Designing a minibinder against a DUF6398 domain-containing protein

A phenylalanine on a short strand marks this site on the target, a DUF6398 domain-containing protein. The site also takes in loops rich in aromatic side chains and a helix bearing positive charges.

Target sequence: MANRELVQQKKDTLIQMTDGFADSYLDEDYKMLCQKLINKMSRKRQVPFLSGRLDIWAAAVIYALGQINFLFDRSFEPYVSATDLCDYFGTSQSTTYQKAQKIRDMFKIRHFDDEFSTERVQNENPFNDFVMVNGLIVPISTFMKMLENREVKLRKELEPEDEDLETEEK

Starting binder, 73 residues in four helices: MSFQEKVDEVLDRFVETGDEKELGENFIKVLIENLEKHPYYRNKSEGEKEKLVEQIFIGFYTFSKMYKEELDN

Computed backbone of the complex, before any changes:
């Protein structure tokens, strides 16, 4: 970082911008995720928001999180159109999308991301019911039943019957 | 009844009957009923839905057969 004071000032301004939007149109989950993402951006060796307009970066932060948390899908809550988001910050959708893509690439953000998914989206994750085993997607209970059976068989193979009887003395 | 409990019932019946066709039919019904609760699944294209269902079916079918064989031996 070439100037920690400048980074902190821009970071604080960005957080104020995303807080303001989240308070009006989103929720506490989005508010905290925006702050978290901006904090991570500020710790990069080359801090992205040191150049360019901060209002475009604020829109891009929300846009990037919205893409993976279904913000732009009317069947989810909260809902905000991409147009309304960009209009709020006085930016174009094309410009905002490009910066949002840079953010997603920078931190490898994807759907059901452990770090950047809202609590609602994580609770609604259909993959919560499954485990991945050797490239296969298996219901958790099915996998656990197999492990339990294998454990029982292994214990029987390792425990001599005479030893079990010997533990009964007195 | 939870998804895991419904899946366990499908598996238990397969262990009793050995009927692989019934196993597949019963699981697909339970799986689709569960997936349809999720907006992530509902918003996928028809082809994407079919691919996801097939991937999960293969895993369940494989483990169910393995589980029954291990119980029987």
């Amino acid at each position: 970082m070439a100037n920690r004071e400048l980074v902190q000032q821009k970071k604080d301004t960005l957080i104020q911008m995303t807080d303001g939007f989240a308070d009006s149109y989103l929720d506490e989950d989005y508010k905290m995720l925006c702050q978290k993402l901006i904090n991570k951006m500020s710790r990069k060796r080359q801090v992205p928001f040191l150049s360019g307009r901060l209002d475009i970066w604020a829109a891009a932060v929300i846009y990037a999180l919205g893409q993976i948390n279904f913000l732009f899908d009317r069947s989810f809550e909260p809902y905000v159109s991409a147009t309304d988001l960009c209009d709020y910050f006085g930016t174009s959708q094309s410009t905002t999308y490009q910066k949002a893509q840079k953010i997603r690439d920078m931190f490898k953000i994807r759907h059901f991301d452990d770090e950047f998914s809202t609590e609602r989206v994580q609770n609604e994750n259909p993959f919560n019911d499954f485990v991945m085993v050797n490239g296969l997607i298996v219901p958790i209970s099915t996998f656990m039943k197999m492990l339990e059976n294998r454990e029982v068989k292994l214990r029987k193979e390792l425990e001599p019957e005479d030893e079990d009887l010997e533990t009964e003395e007195k | 009844m939870s998804f895991q409990e419904k899946v366990d019932e499908v598996l238990d019946r397969f262990v009793e009957t050995g009927d692989e066709k019934e196993l597949g039919e019963n699981f697909i019904k339970v799986l689709i009923e569960n997936l349809e609760k999720h907006p992530y699944y509902r918003n996928k294209s028809e082809g994407e839905k079919e691919k996801l269902v097939e991937q999960i079916f293969i895993g369940f079918y494989t483990f169910s057969k393995m589980y029954k064989e291990e119980l029987d031996n």

All structures and outcomes here are computed predictions, and none has been tested experimentally.

1. Where does the variant with binder mutations Gln4 to Met, Ile56 to Met and Ile58 to Phe land relative to the starting design? On par, by prediction, so the start is kept. In helix 1, Met4 trades hydrogen bonds to target Asp129 and Ser141 for packing against them and Pro139. In helix 4, Met56 stays on the target's strand phenylalanine, Phe130, but swaps Ile137 for Phe127, while binder Phe58 settles against target Leu136.

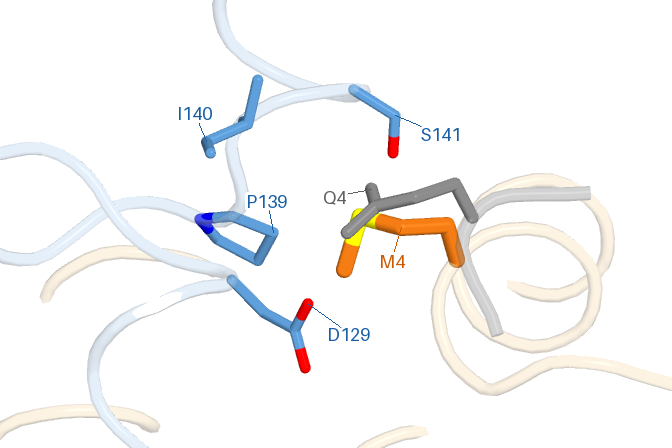
Gln4 to Met, with the old side chain gray, the new one orange, and target Asp129, Pro139, Ile140 and Ser141 blue. Only one of the repeated predictions is pictured each time, with dashes for its possible hydrogen bonds; a bond that most other predictions lack is treated as absent in the text.

2. If I introduce Gln4 to Met alone, does predicted binding go down? No, it holds steady, and the start remains. Methionine cannot reproduce glutamine's hydrogen bonds but rests against target Asp129 and Ser141, which may compensate.

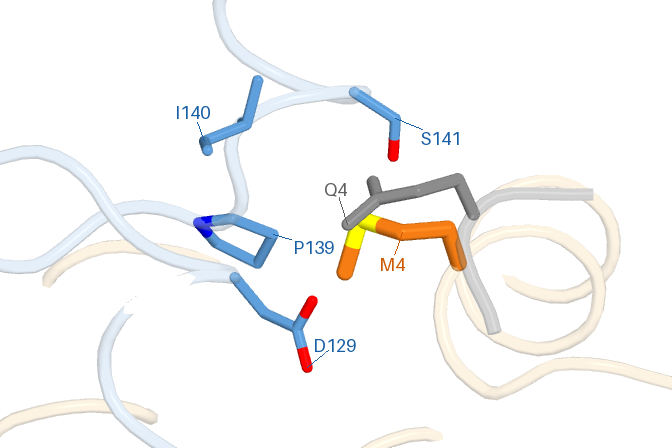
Gln4 to Met beside target Asp129, Pro139, Ile140 and Ser141.

3. Does the variant with Phe3 to His, Asp12 to Gly and Tyr40 to Leu gain or lose predicted affinity? It loses affinity and is set aside. In helix 1, position 3 lets go of target Phe130, and position 12 loses its salt bridge to target Lys145. In helix 3, Leu40 keeps target Phe70 and Phe112 but misses Pro126 and Phe127. Any of these losses could contribute.

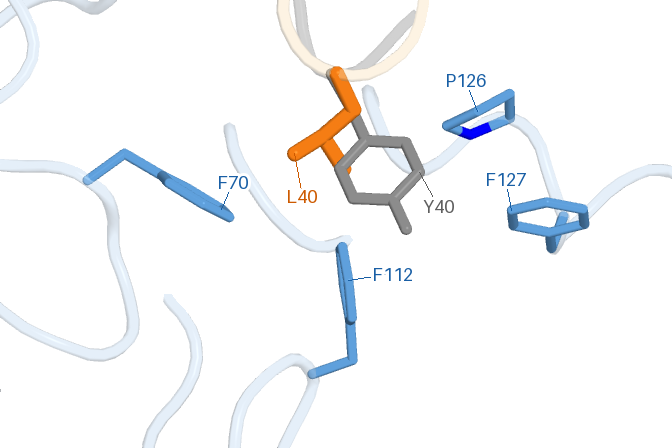
Tyr40 to Leu among target Phe70, Phe112, Pro126 and Phe127.

4. Would Asn34 to His compromise the binder's hold on the target? Unlikely; the hold is predicted to tighten, and this becomes the best design so far. In helix 2, histidine keeps asparagine's hydrogen bond to target Asp129 and adds one to the Pro126 backbone. Nearby, the binder's loop residue His38 exchanges a hydrogen bond to the target's Glu124 backbone for packing against Phe70, Phe76 and Phe112, so part of the benefit may be indirect.

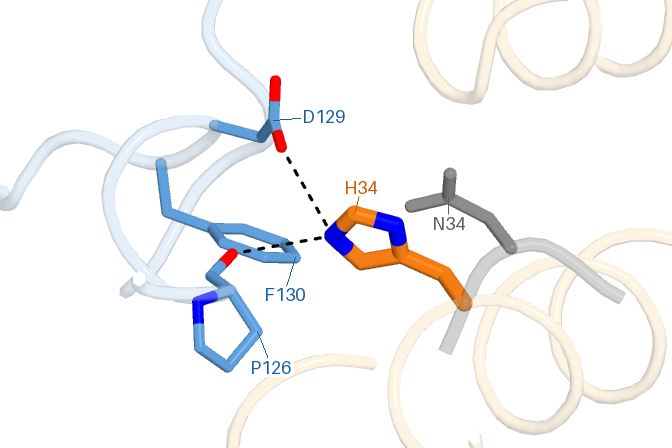
Asn34 to His near target Pro126, Asp129 and Phe130.

5. With His34 in place, would the Gln4 to Met variant bind less well than the best design so far? No, about as well in the model, and it is not adopted. Packing against target Asp129, Pro139 and Ser141 replaces glutamine's hydrogen bonds, apparently another even trade.

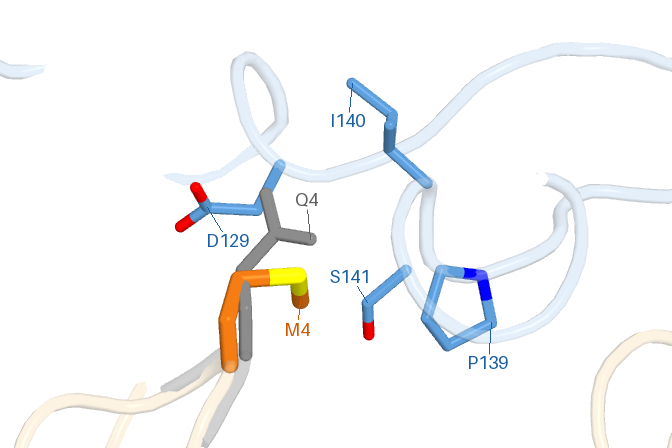
Gln4 to Met with target Asp129, Pro139, Ile140 and Ser141.

6. Where does the Ile58 to Phe variant land relative to the best design so far? It is predicted to draw level, so Ile58 stays. The larger ring lies against target Leu136, which isoleucine only grazes, but the extra contact brings no evident benefit.

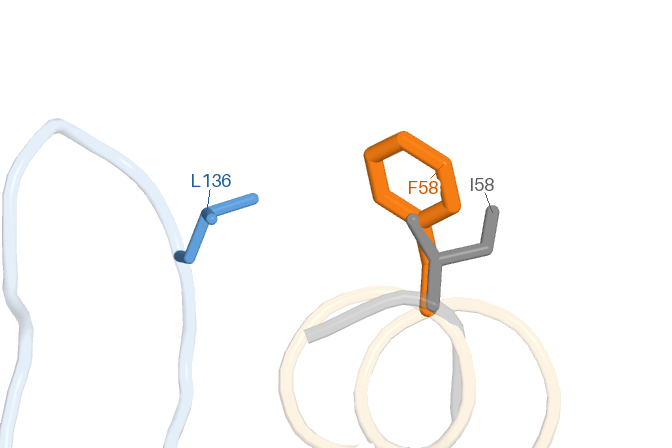
Ile58 to Phe next to target Leu136.

7. If I introduce Phe63 to Ile, does binding go down? No, it is computed to hold steady, and Phe63 is retained. This helix 4 position gives up target Val133, Leu136 and Phe143, keeps Val138 and Met146, and picks up Thr142. A smaller hydrophobic side chain seems sufficient for this greasy patch.

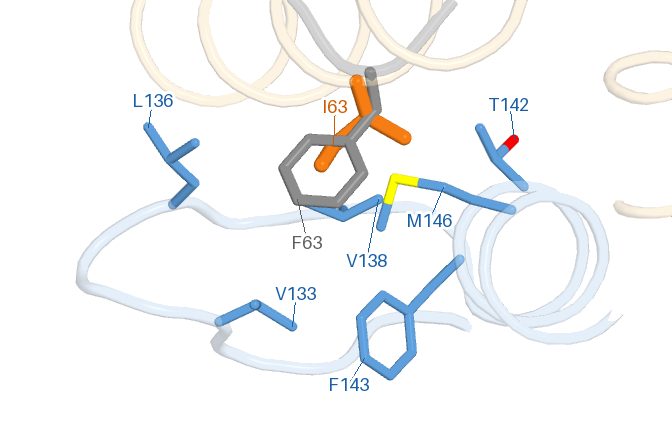
Phe63 to Ile amid target Val133, Leu136, Val138, Thr142, Phe143 and Met146.

8. Does combining Phe3 to Leu, Gln4 to Leu and Tyr40 to Ser gain or lose affinity? The variant loses predicted affinity and is dropped. Leu3 keeps target Phe130 but leaves Asp129, and Leu4 lacks glutamine's hydrogen bonds. The small Ser40 still meets target Phe70 and Phe112 but no longer His111 or Phe127. Binder His34 also loses its bond to target Asp129. No single mutation can be blamed.

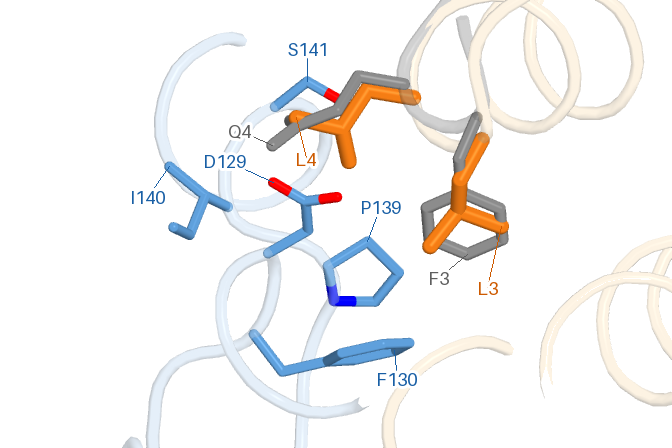
Gln4 to Leu and Phe3 to Leu near target Asp129, Phe130, Pro139 and Ser141.

9. Would Asn43 to Arg, Leu52 to Met and Thr62 to Asn together compromise the hold? Yes, the modelled hold weakens, and none is kept. In helix 3, Arg43 turns a hydrogen bond with target Asp73 into a salt bridge. In helix 4, Met52 preserves contact with target Phe127, while Asn62 largely loses threonine's contact with target Leu136. A more polar side chain may suit that leucine poorly, though its effect is not isolated.

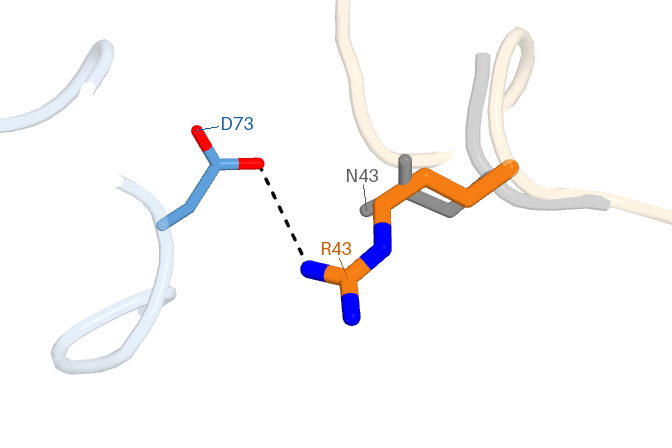
Asn43 to Arg beside target Asp73.

10. Would the Tyr40 to Gln variant bind less well than the best design so far? Yes, less well by prediction, so Tyr40 stays. Glutamine keeps target Phe70 and Phe112, adds Phe76 and Pro126, and hydrogen-bonds to the Glu124 backbone, but abandons His111 and Phe127. Binder His34 loses its bond to target Pro126, and binder His38 leaves target Phe70 and Phe76. Tyrosine's ring probably both suits this aromatic surface and helps position its neighbours.

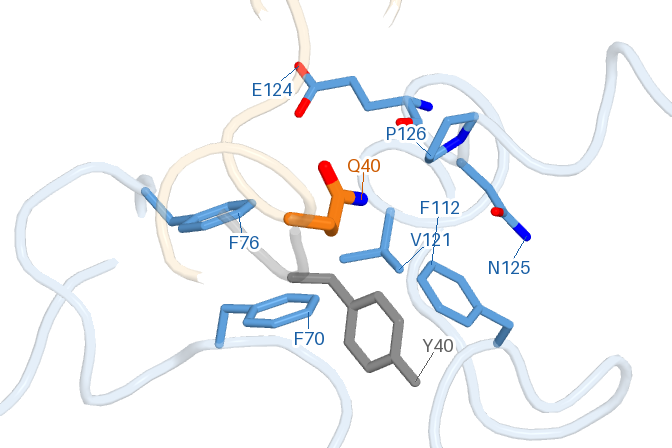
Tyr40 to Gln among target Phe70, Phe76, Phe112, Glu124 and Pro126.

11. Where does the Gln55 to Met variant land against the best design so far? On par in predicted binding, and it is not carried forward. Either side chain reaches from helix 4 to target Ile137, so removing the polar amide seems to matter little.

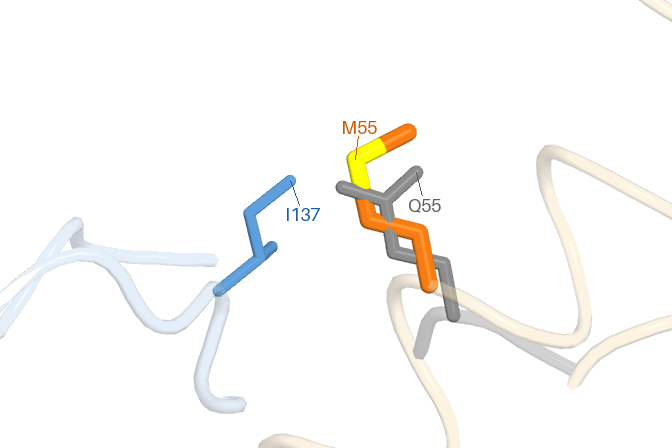
Gln55 to Met next to target Ile137.

12. If I introduce Gln4 to Met, Leu11 to His and Ile56 to Leu, does binding go down? No, predicted binding goes up, and all three enter the best design so far. Met4 again substitutes packing for hydrogen bonds. In helix 1, His11 leans on target Lys145, which leucine only brushes. Leu56 adds target Phe127 while retaining Phe130 and Ile137. Met4 alone is neutral in earlier variants, hinting that the gain comes from the other mutations or the combination.

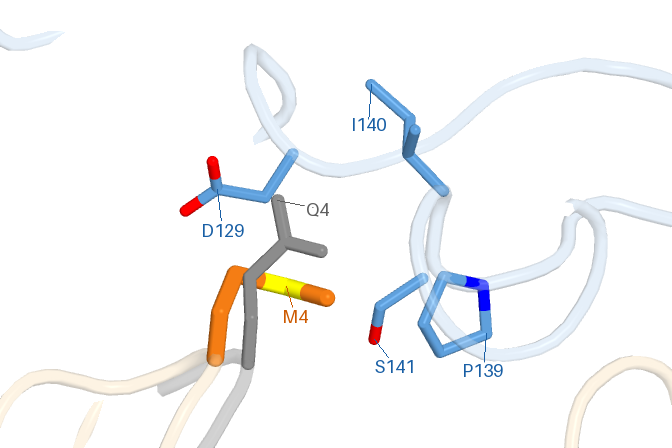
Gln4 to Met alongside target Asp129, Pro139, Ile140 and Ser141.

13. Does the His38 to Phe variant gain or lose affinity? It loses a great deal of predicted affinity and is rejected. Phenylalanine keeps target Glu124 and Pro126 and adds Asn125, but parts from Phe70, Phe76 and Phe112. Binder His34 also detaches from target Pro126. Aromatic character is apparently not enough, and histidine's smaller, polar ring may fit this loop position better.

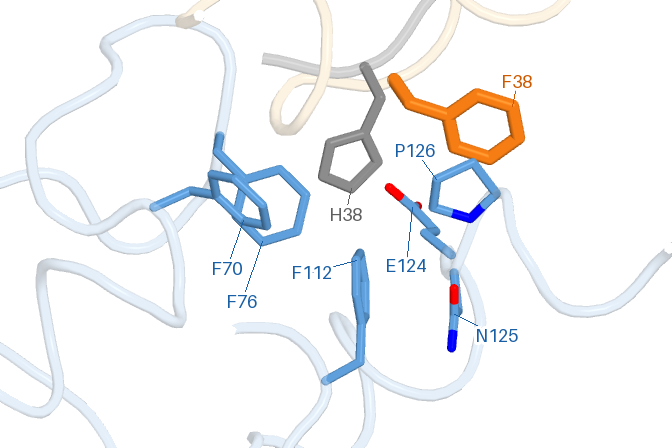
His38 to Phe with target Phe70, Phe76, Phe112, Glu124, Asn125 and Pro126.

14. Would His38 to Ile, Phe63 to Ser and Leu71 to Ala compromise the hold? Yes, severely in the prediction, and they are discarded. Ile38 likewise loses target Phe70, Phe76 and Phe112, and binder His34 again leaves target Pro126. Ser63 retains only target Val138 from its hydrophobic patch. Position 71, at the end of helix 4, scarcely reaches the target either way, making the other mutations likelier causes.

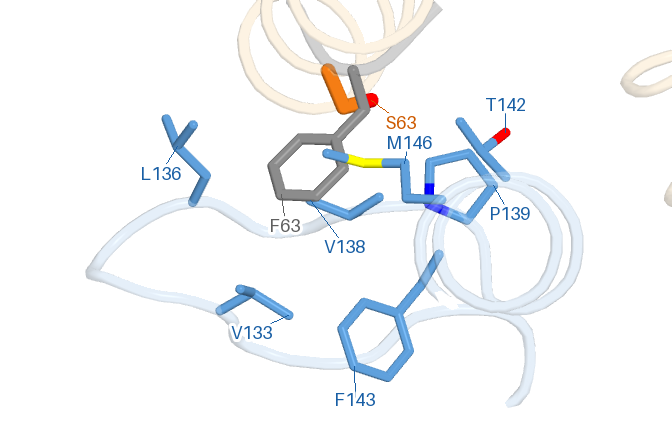
Phe63 to Ser amid target Val133, Leu136, Val138, Phe143 and Met146.

15. Would the Phe60 to Met variant bind less well than the best design so far? Yes, it is expected to bind less well, so Phe60 stays. This helix 4 position keeps target Pro139 but shifts from Thr142 to Phe130, and binder Phe27 loses its own contact with that proline. The rigid ring may organise this packing better than a flexible chain, and a new salt bridge from binder Asp8 to target Lys145 does not make up the difference.

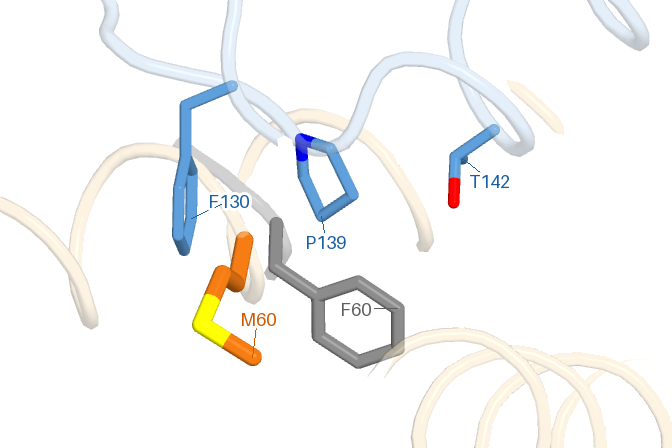
Phe60 to Met near target Phe130, Pro139 and Thr142.

The best design overall is variant 12, carrying Gln4 to Met, Leu11 to His, Asn34 to His and Ile56 to Leu. It is predicted to bind far better than the start, with a confidently modelled interface.

Final sequence: MSFMEKVDEVHDRFVETGDEKELGENFIKVLIEHLEKHPYYRNKSEGEKEKLVEQLFIGFYTFSKMYKEELDN

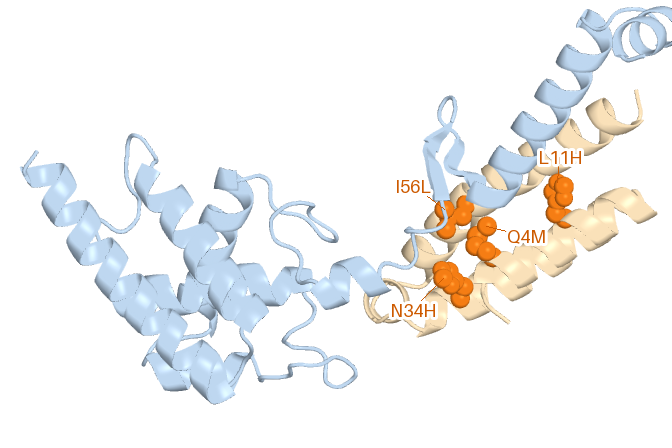
The final complex, with the target pale blue, the binder pale orange and side chains that differ from the start as orange spheres.

The predictions favor a binder that covers both the target's aromatic loops and its hydrophobic strands. At the loops, they favor binder His34 bonded to the target's Pro126 backbone, with binder His38 and Tyr40 against target Phe70 and Phe112. Along the strands, they favor binder Phe60 on target Pro139 and a hydrophobic residue, phenylalanine or isoleucine, at binder position 63. Binder Met4, His11 and Leu56 help as a group, while greasier or bulkier side chains at 55 and 58 add nothing evident. The changes to avoid are swapping His38 for a purely hydrophobic residue, removing the ring at 40 or 60 and, less certainly, making 62 or 63 more polar.